A tyrosine on one of the target's helices is the landmark of this site, an aromatic ring beside a stretch of small residues, with charged side chains and a loop nearby. The target is a restriction endonuclease, or possibly one domain of it, and the binder is a 77-residue minibinder. Every structure and binding outcome here comes from computation, not measurement.

Target sequence: MSFKIENYADLIRNAIAYFWNTRNKQLNDQINREVQDAGNRGAVTGGKQMDGFVALLTKVALDSGIPQECIYTRSNQLPGYFRPTKDWDFLIISPTKKLIAVIEFKSQVGSFGNNFNNRTEEALGSAVDLWTAFRENVFPNQNAPWVGYLMTVERCAKSTSIVRIAEPHFDVLNEFKNTSYLDRYSILCKKLILERHYTSAALLWTSDSNTYGNASEDISINTFLAAFAGHLQGVANEFK

Starting binder sequence: PTEKARQRLLNASVRALYIALKKGKLLGISEESKEEFMEKFFSIYQEVRNLPDSGSDEDLERYRKRFEDIIRDYLSS

Computed backbone of the complex, before any changes:
Amino acid sequence: MSFKIENYADLIRNAIAYFWNTRNKQLNDQINREVQDAGNRGAVTGGKQMDGFVALLTKVALDSGIPQECIYTRSNQLPGYFRPTKDWDFLIISPTKKLIAVIEFKSQVGSFGNNFNNRTEEALGSAVDLWTAFRENVFPNQNAPWVGYLMTVERCAKSTSIVRIAEPHFDVLNEFKNTSYLDRYSILCKKLILERHYTSAALLWTSDSNTYGNASEDISINTFLAAFAGHLQGVANEFK
Amino acid sequence: PTEKARQRLLNASVRALYIALKKGKLLGISEESKEEFMEKFFSIYQEVRNLPDSGSDEDLERYRKRFEDIIRDYLSS
């Protein structure tokens, strides 16, 4: 079965719309009031705004022949090397307990200057810890998992304007000069792939519930989903 | 509920969502109705994801019915 991106266009659009609608609802609830103990049950949890992407990846995996019982979207602690565990957003584990795929979802809306270093450290640290655990045989008797990083960044004036760089002692790399935060997230995603921290990475920018795009083709959602589906089809024997 | 039963319901609901959205497009259902449907879907989806590990797999049948009800309502709008 060949991968066709057009089969997922509505799910991608809906994931973006759901991301904004959920985030706006959470913000409005916070501003308007904390209804006392009225039972705004914890039905809304952290990471809820990314559930459209969880559903998207689930559908791609199902269409790629993955049995539904092999798709894990919560309580996804994997062992590490430098720390006992990390909770990942999306896993595929074969019936014989082979780790097939691992995906992390991240987003950034506002606060770009305050969080870029944190997002960078999180991405690098999670990947290094997982790969070190793999090399140390924490996941025995298997080939390397496919590891994905899906980043969603708000496109606005603050994320697209050139940001000053402080270089008081040493020059920064030329590619960071005259860059916005959106540019820097694009560079990060490309370097995460280049340095083999992630098998694939994607950067989606979005301005509102109806508007999104790819930063570039090599880190597009299209390329990311095609690589994911291709990997799953390539390991189909693990799921017979 | 067991993790296996929860996982099965969550993943099956995603397949049902896709089918409903395709049918709604063919029926010409409005964008507003689709957005309302999607919000209801993910609300239920998140409730199932956050159910305590205790309890019975039979508790999931109420959620399955709720998914079915919102899909039926959407396709009738």

The binder's first helix runs past target residues T58, K59, L62 and Q68 to Y72. Its second helix lays F42 against the target's Y18 and reaches the loop at T73 and R74 with R49. Each variant is made from the current lead, initially this starting design, and compared with it.

## Position 23

If the K23→A variant were built, would it bind better than the current lead? Probably not; it is predicted to fall short.

Neither lysine nor alanine touches the target steadily here. Elsewhere, binder K25 gains a salt bridge with target D10, while binder Q7 loses target I71 and binder R49 loses a hydrogen bond to target T73. Any effect seems indirect, and K23 stays.

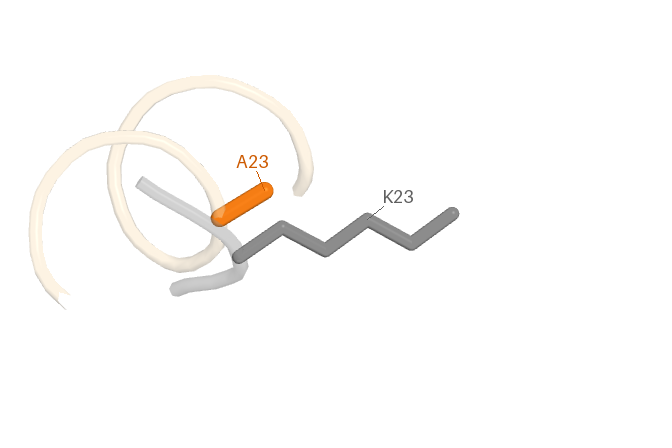
K23→A, with no target residue close enough to draw; close-ups show the old side chain in gray, the new in orange and target residues in blue. Each close-up shows one of several predicted models, with close polar atoms joined by dashes; a bond that most other predictions lack is treated as absent in the text.

## Positions 42 and 50

Does F42→H/N50→Y improve on the current lead's binding? No, predicted binding declines.

Binder F42 rests against target Y18, D51, G52 and A55, whereas histidine keeps only Y18. The new Y50 reaches target K48 and hydrogen-bonds to D51. A smaller, more polar ring at 42 may cost more than that adds, but the mutations are not separated, and neither is kept.

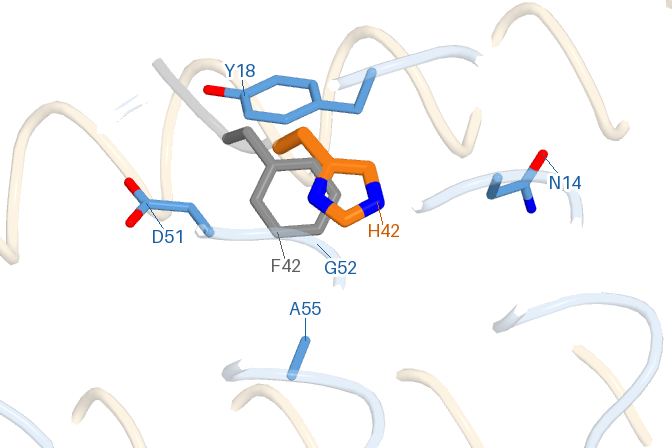
F42→H beside target N14, Y18, D51, G52 and A55.

## Positions 11 and 49

Is N11→Q/R49→H tolerated without loss of affinity? No, predicted affinity falls sharply.

The variant cannot be placed reliably on the target, so only the old contacts offer clues. Binder N11 hydrogen-bonds to the backbone of target Q68 and I71, and a longer amide could overshoot. Binder R49 pairs with target D51 and bonds to T73 and R74, a span histidine is unlikely to cover. Either mutation could be responsible, and both are dropped.

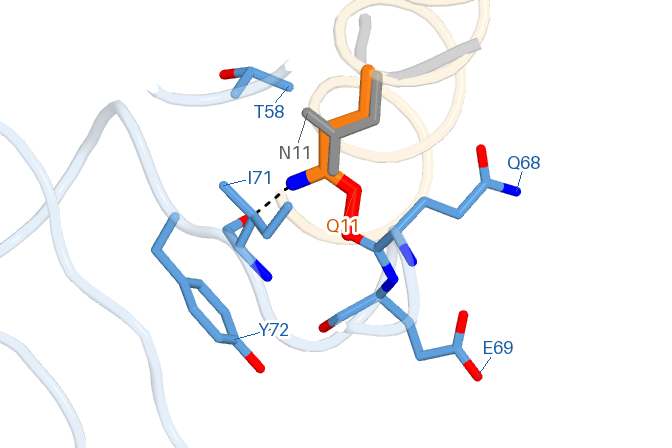
N11→Q near target T58, Q68, E69, I71 and Y72.

## Positions 46 and 49

How would Q46→M/R49→E change engagement with the target? It is predicted to weaken it greatly.

Again, no dependable binding arrangement emerges. Glutamate at 49 would put a negative charge where arginine pairs with target D51, which makes repulsion plausible. However, methionine also replaces a polar residue lying against target K48, so the cause remains uncertain. The lead is unchanged.

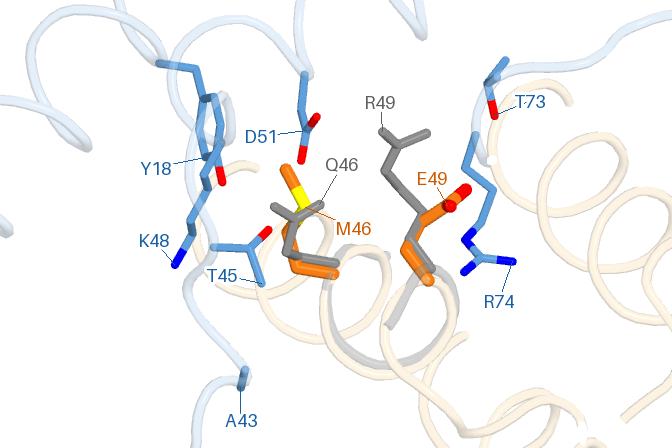
Q46→M/R49→E laid onto the earlier design's pose, near target K48, D51, T73 and R74.

## Position 34

Would a K34→H variant outdo the current lead at binding? Probably not; the prediction has them about even.

Binder K34 sits near target R13, positive beside positive. Histidine removes that pairing and hydrogen-bonds to target N14. The exchange looks favorable but brings no clear gain, perhaps because water already screens these charges. K34 remains.

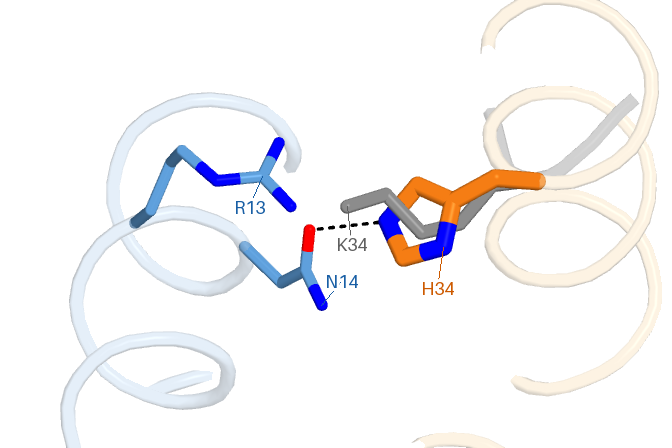
K34→H beside target R13 and N14.

## Position 7

Compared with the current lead, does Q7→R bind better? Yes, predicted binding improves by a large margin.

Glutamine hydrogen-bonds to the backbone of target Q68, E69 and I71. Arginine keeps only the E69 bond and lies against I71 and Y72, so extra hydrogen bonds cannot explain the gain. Its long chain and flat, positive tip may suit a stretch offering backbone carbonyls, an acidic residue and an aromatic ring. This variant becomes the lead.

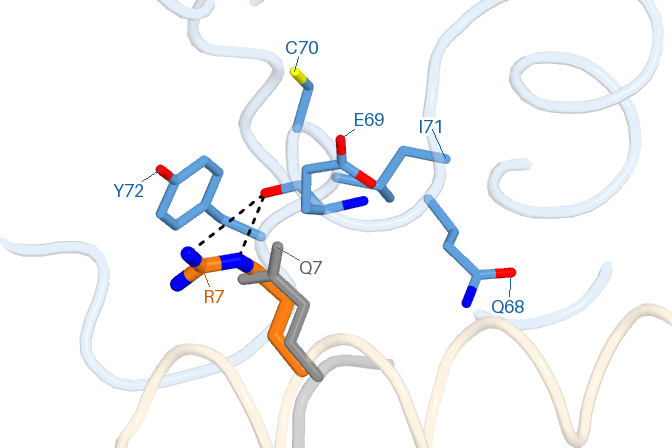
Q7→R alongside target Q68, E69, I71 and Y72.

## Position 21

Can the binder take L21→A with its affinity intact? No, the predicted loss is large.

Binder L21 only grazes target L11 and N14, yet the alanine variant has no reliable placement. Such light contact does not explain the result. Leucine may support the packing of the binder's own helices or shelter the edge of the interface. It is retained.

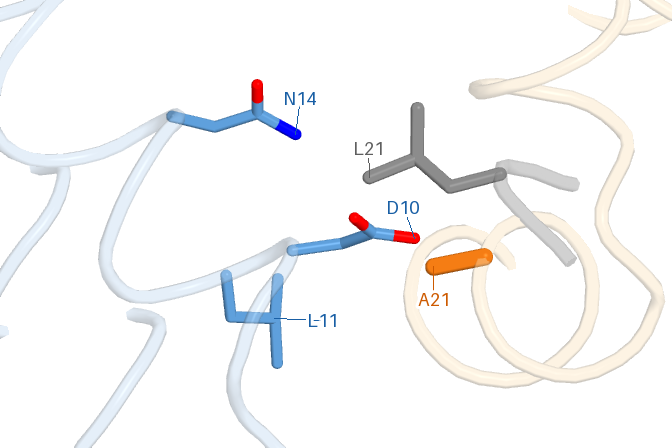
L21→A near target D10, L11 and N14.

## Position 15

What does R15→K do to engagement with the target? It leaves predicted engagement about the same.

Both side chains lie against target L62. That contact probably uses their hydrocarbon stems, so the form of the charged tip matters little. The lead keeps R15.

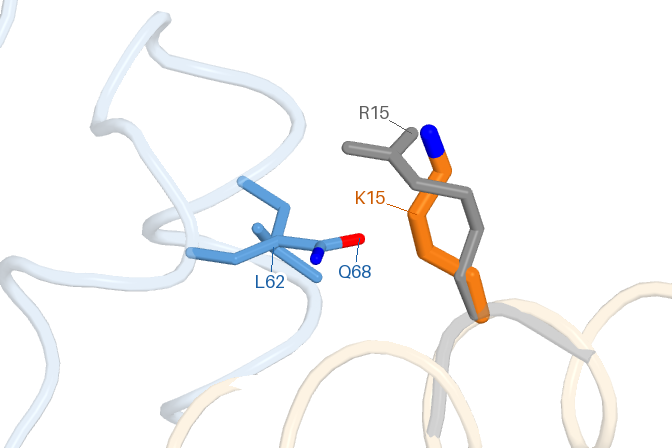
R15→K beside target L62 and Q68.

## Position 42

If built, would F42→Y beat the current lead at binding? Probably not; it is predicted to fall far short.

Tyrosine still meets target Y18 and G52 but loses D51 and A55. Its only addition is a hydroxyl, which may be hard to fit or to satisfy against this close surface. Together with the histidine variant, this suggests a preference for a nonpolar ring. F42 stays.

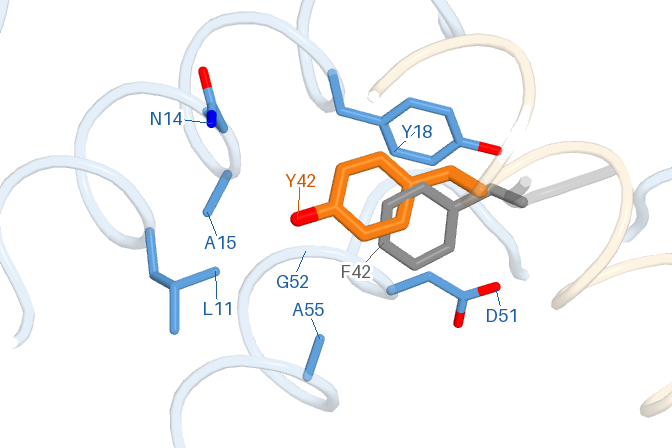
F42→Y among target residues including Y18, D51, G52 and A55.

## Positions 11 and 25

Is binding improved in the N11→P/K25→Y variant? No, it is predicted to decline steeply.

The modelling finds no convincing complex. Proline cannot reproduce binder N11's hydrogen bonds to the target backbone and tends to disrupt helices. Tyrosine, meanwhile, cannot form binder K25's salt bridge with target D10. Both could contribute, and neither is carried forward.

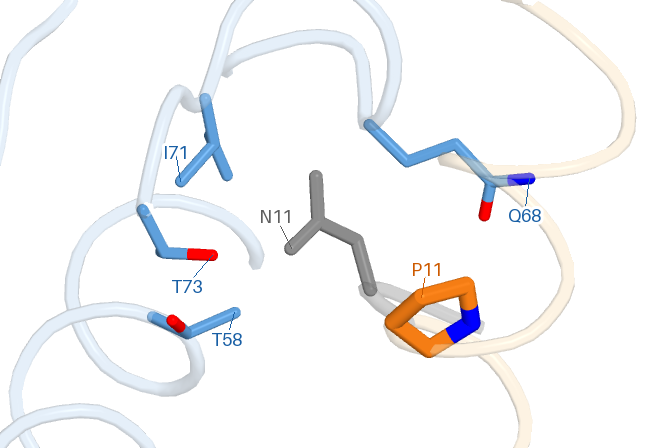
N11→P laid onto the earlier design's pose, near target T58, Q68, I71 and T73.

## Position 8

Is R8→Y tolerated without weakening the interaction? No, some predicted affinity is lost.

Binder R8 forms a salt bridge with target E69, while tyrosine rests against Q68 instead. A neutral ring seems a poor substitute for a positive charge beside this glutamate, and R8 is kept.

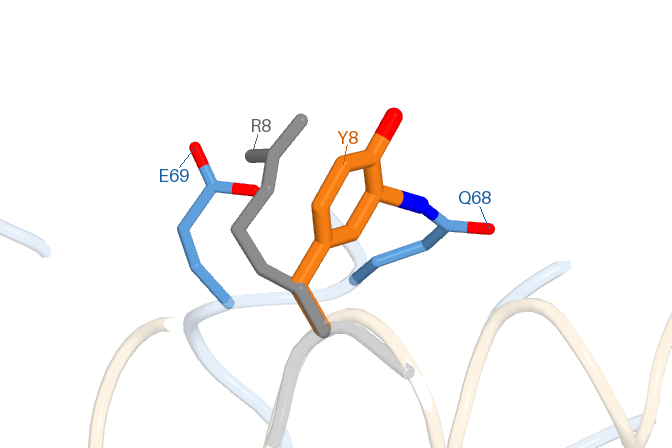
R8→Y near target Q68 and E69.

## Position 10

How would L10→Y affect engagement? It is predicted to strengthen it.

Leucine brushes target T73, and tyrosine brushes both T73 and R74. The clearer changes lie elsewhere: binder N50 gains a hydrogen bond to R74 as binder E3 and R6 lose their hold on it, and binder R7 and E39 settle against target E69 and K25, respectively. The larger ring may act by shifting its neighbors. This variant becomes the lead.

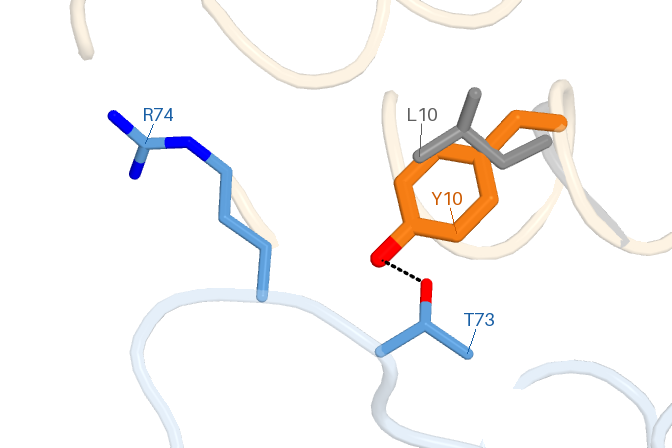
L10→Y near target T73 and R74.

## Positions 4 and 7

Would K4→Q/R7→K bind better than the current lead? Probably not; its predicted binding is far weaker.

Lysine at 7 reproduces arginine's contacts with target E69 and Y72. However, Q4 only skims E69, where K4 rests against it, and binder R8 also loses packing there. The cause could be less positive charge near E69, the absence of arginine's broad tip, or both. Neither mutation is kept.

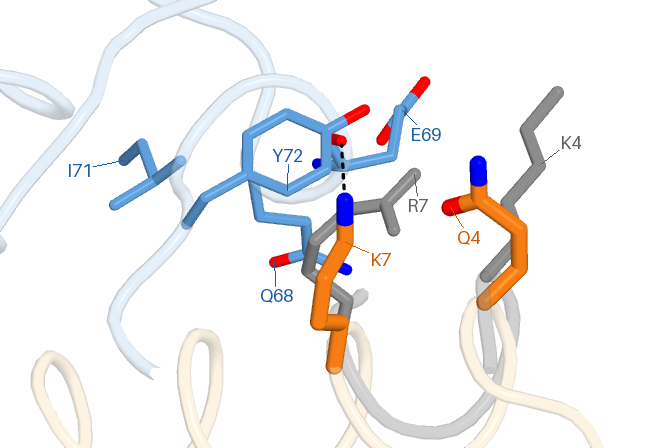
K4→Q/R7→K beside target Q68, E69, I71 and Y72.

## Position 7 with asparagine

Does R7→N improve binding over the current lead? No, predicted binding drops a long way.

Asparagine hydrogen-bonds to the backbone of target E69 and I71 but gives up arginine's packing and hydrogen bond with Y72. As with glutamine, backbone bonds from a neutral amide seem unable to match arginine's combination of reach, shape and charge. R7 stays.

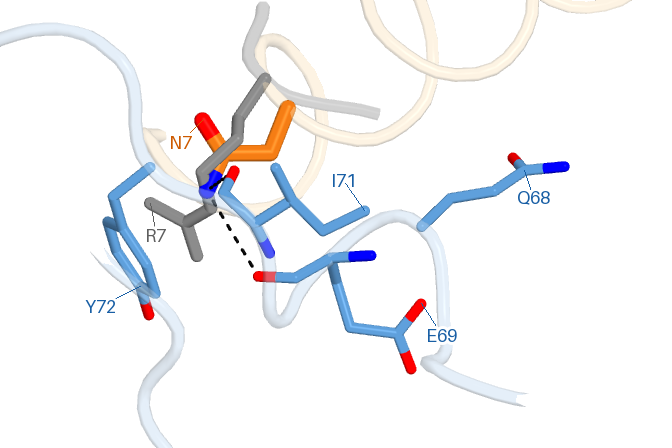
R7→N alongside target Q68, E69, I71 and Y72.

## Positions 15 and 35

Does affinity survive R15→E/E35→L? Yes, and it is even predicted to improve.

Binder position 15 leaves target L62 for a salt bridge with K59, although the glutamate also approaches the negative D63. At 35, a glutamate that hardly reaches target N21 becomes a leucine nestled against A17 and N21, plausibly a better match for alanine's nonpolar surface. Binder R49 loses its salt bridge with target D51 but gains a hydrogen bond to T73. This comparison cannot divide the credit, and both mutations enter the lead.

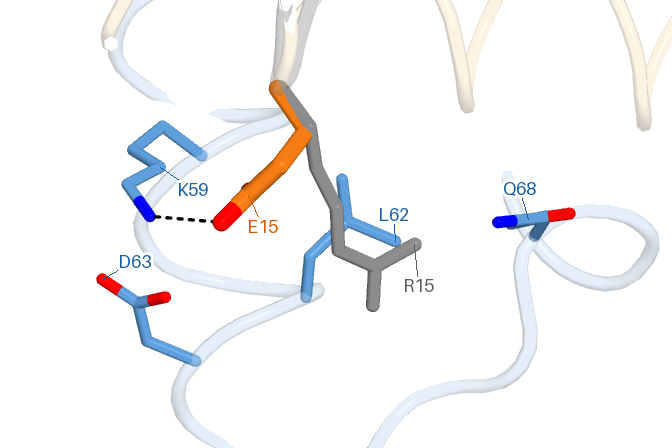
R15→E near target K59, L62, D63 and Q68.

## Position 10 with leucine

How would the reversal Y10→L change engagement? Predicted engagement is essentially unchanged.

Neither residue does more than brush the target loop. With leucine, binder E3 and R6 regain target R74 and binder R49 regains D51, while hydrogen bonds from R49 to T73 and from binder N50 to R74 disappear. These arrangements appear comparable, so tyrosine's earlier advantage may depend on the surrounding sequence. The lead keeps Y10.

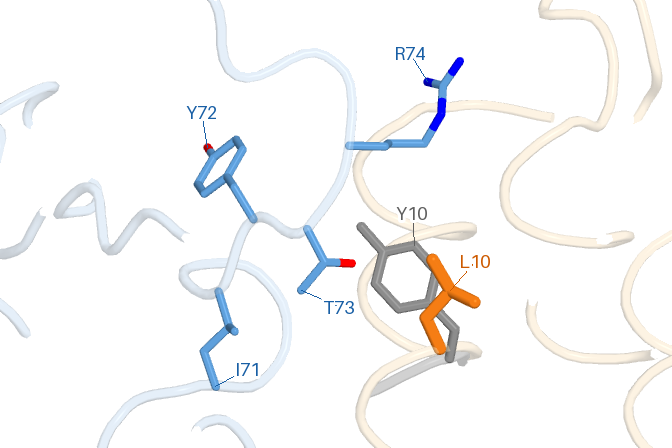
Y10→L near target I71, Y72, T73 and R74.

## Positions 7 and 12

Were R7→E/A12→E made, would it surpass the current lead? Probably not; it is expected to bind far more weakly.

Glutamate at 7 loses the hydrogen bonds and packing with target E69 and Y72, and binder N11 lets go of target I71. Position 12 only grazes target Q68 with either residue. Added negative charge near E69 is a plausible cause, though neither mutation is isolated. Both are discarded.

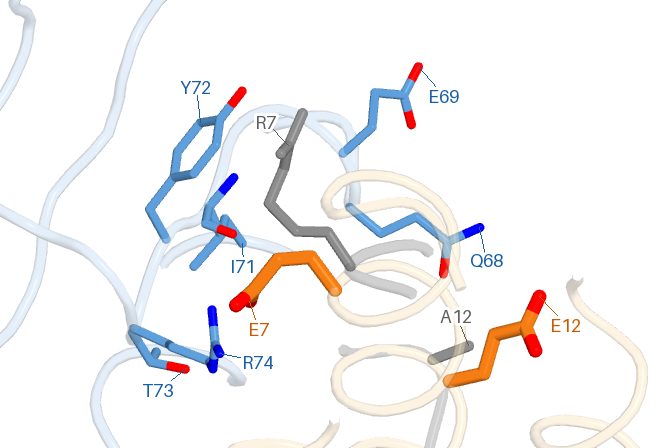
R7→E/A12→E beside the target stretch from Q68 to R74.

## Position 15 with arginine

Does the reversal E15→R bind better than the current lead? No, predicted binding is on a par.

Arginine trades the salt bridge with target K59 for packing on L62 and a hydrogen bond to Q68. Because this variant still has L35, the tie suggests that E35→L supplies most of the earlier paired gain. The lead keeps E15.

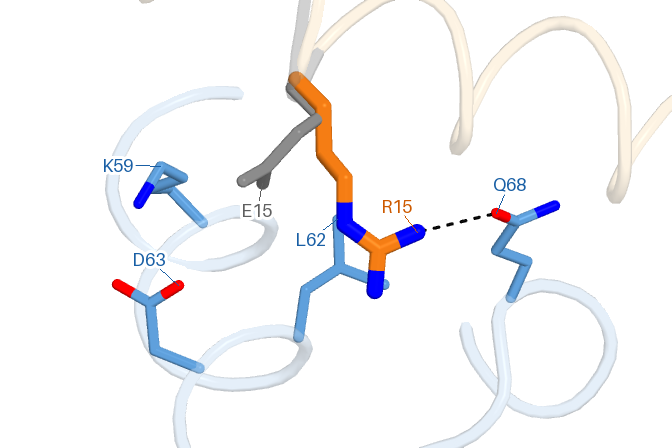
E15→R near target K59, L62, D63 and Q68.

## The resulting design

The best design overall carries Q7→R/L10→Y/R15→E/E35→L. It is predicted to bind far better than the starting design, with a confidently modelled interface.

Final binder sequence: PTEKARRRLYNASVEALYIALKKGKLLGISEESKLEFMEKFFSIYQEVRNLPDSGSDEDLERYRKRFEDIIRDYLSS

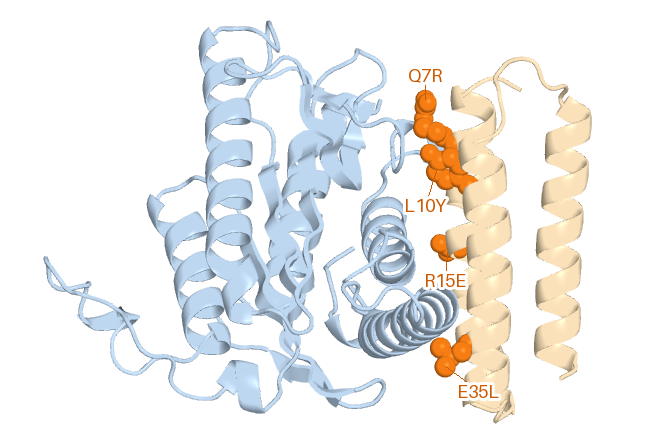
The whole final complex, with the target in pale blue, the binder in pale orange and side chains that differ from the start as orange spheres.

## What the target wants

On the binder's first helix, the predictions favor arginine at 7 against target E69 and Y72, with positive neighbors at 8 and possibly 4. Neutral amides do much worse at 7, as do the paired variants containing lysine or glutamate there. They also favor keeping leucine at 21, despite its light contact.

On the second helix, they favor phenylalanine at 42 against target Y18, G52 and A55, and probably leucine at 35 against A17 and N21. Binder N11, bonded to the target backbone, and R49, bonded to T73 and R74, look worth preserving, although each is changed only alongside another mutation.

The predictions leave more freedom at binder positions 15 and 34, and at 10 in the final sequence. They argue against polar rings at 42, negative charge near target E69, and trimming L21 or K23 to alanine merely because they make little contact.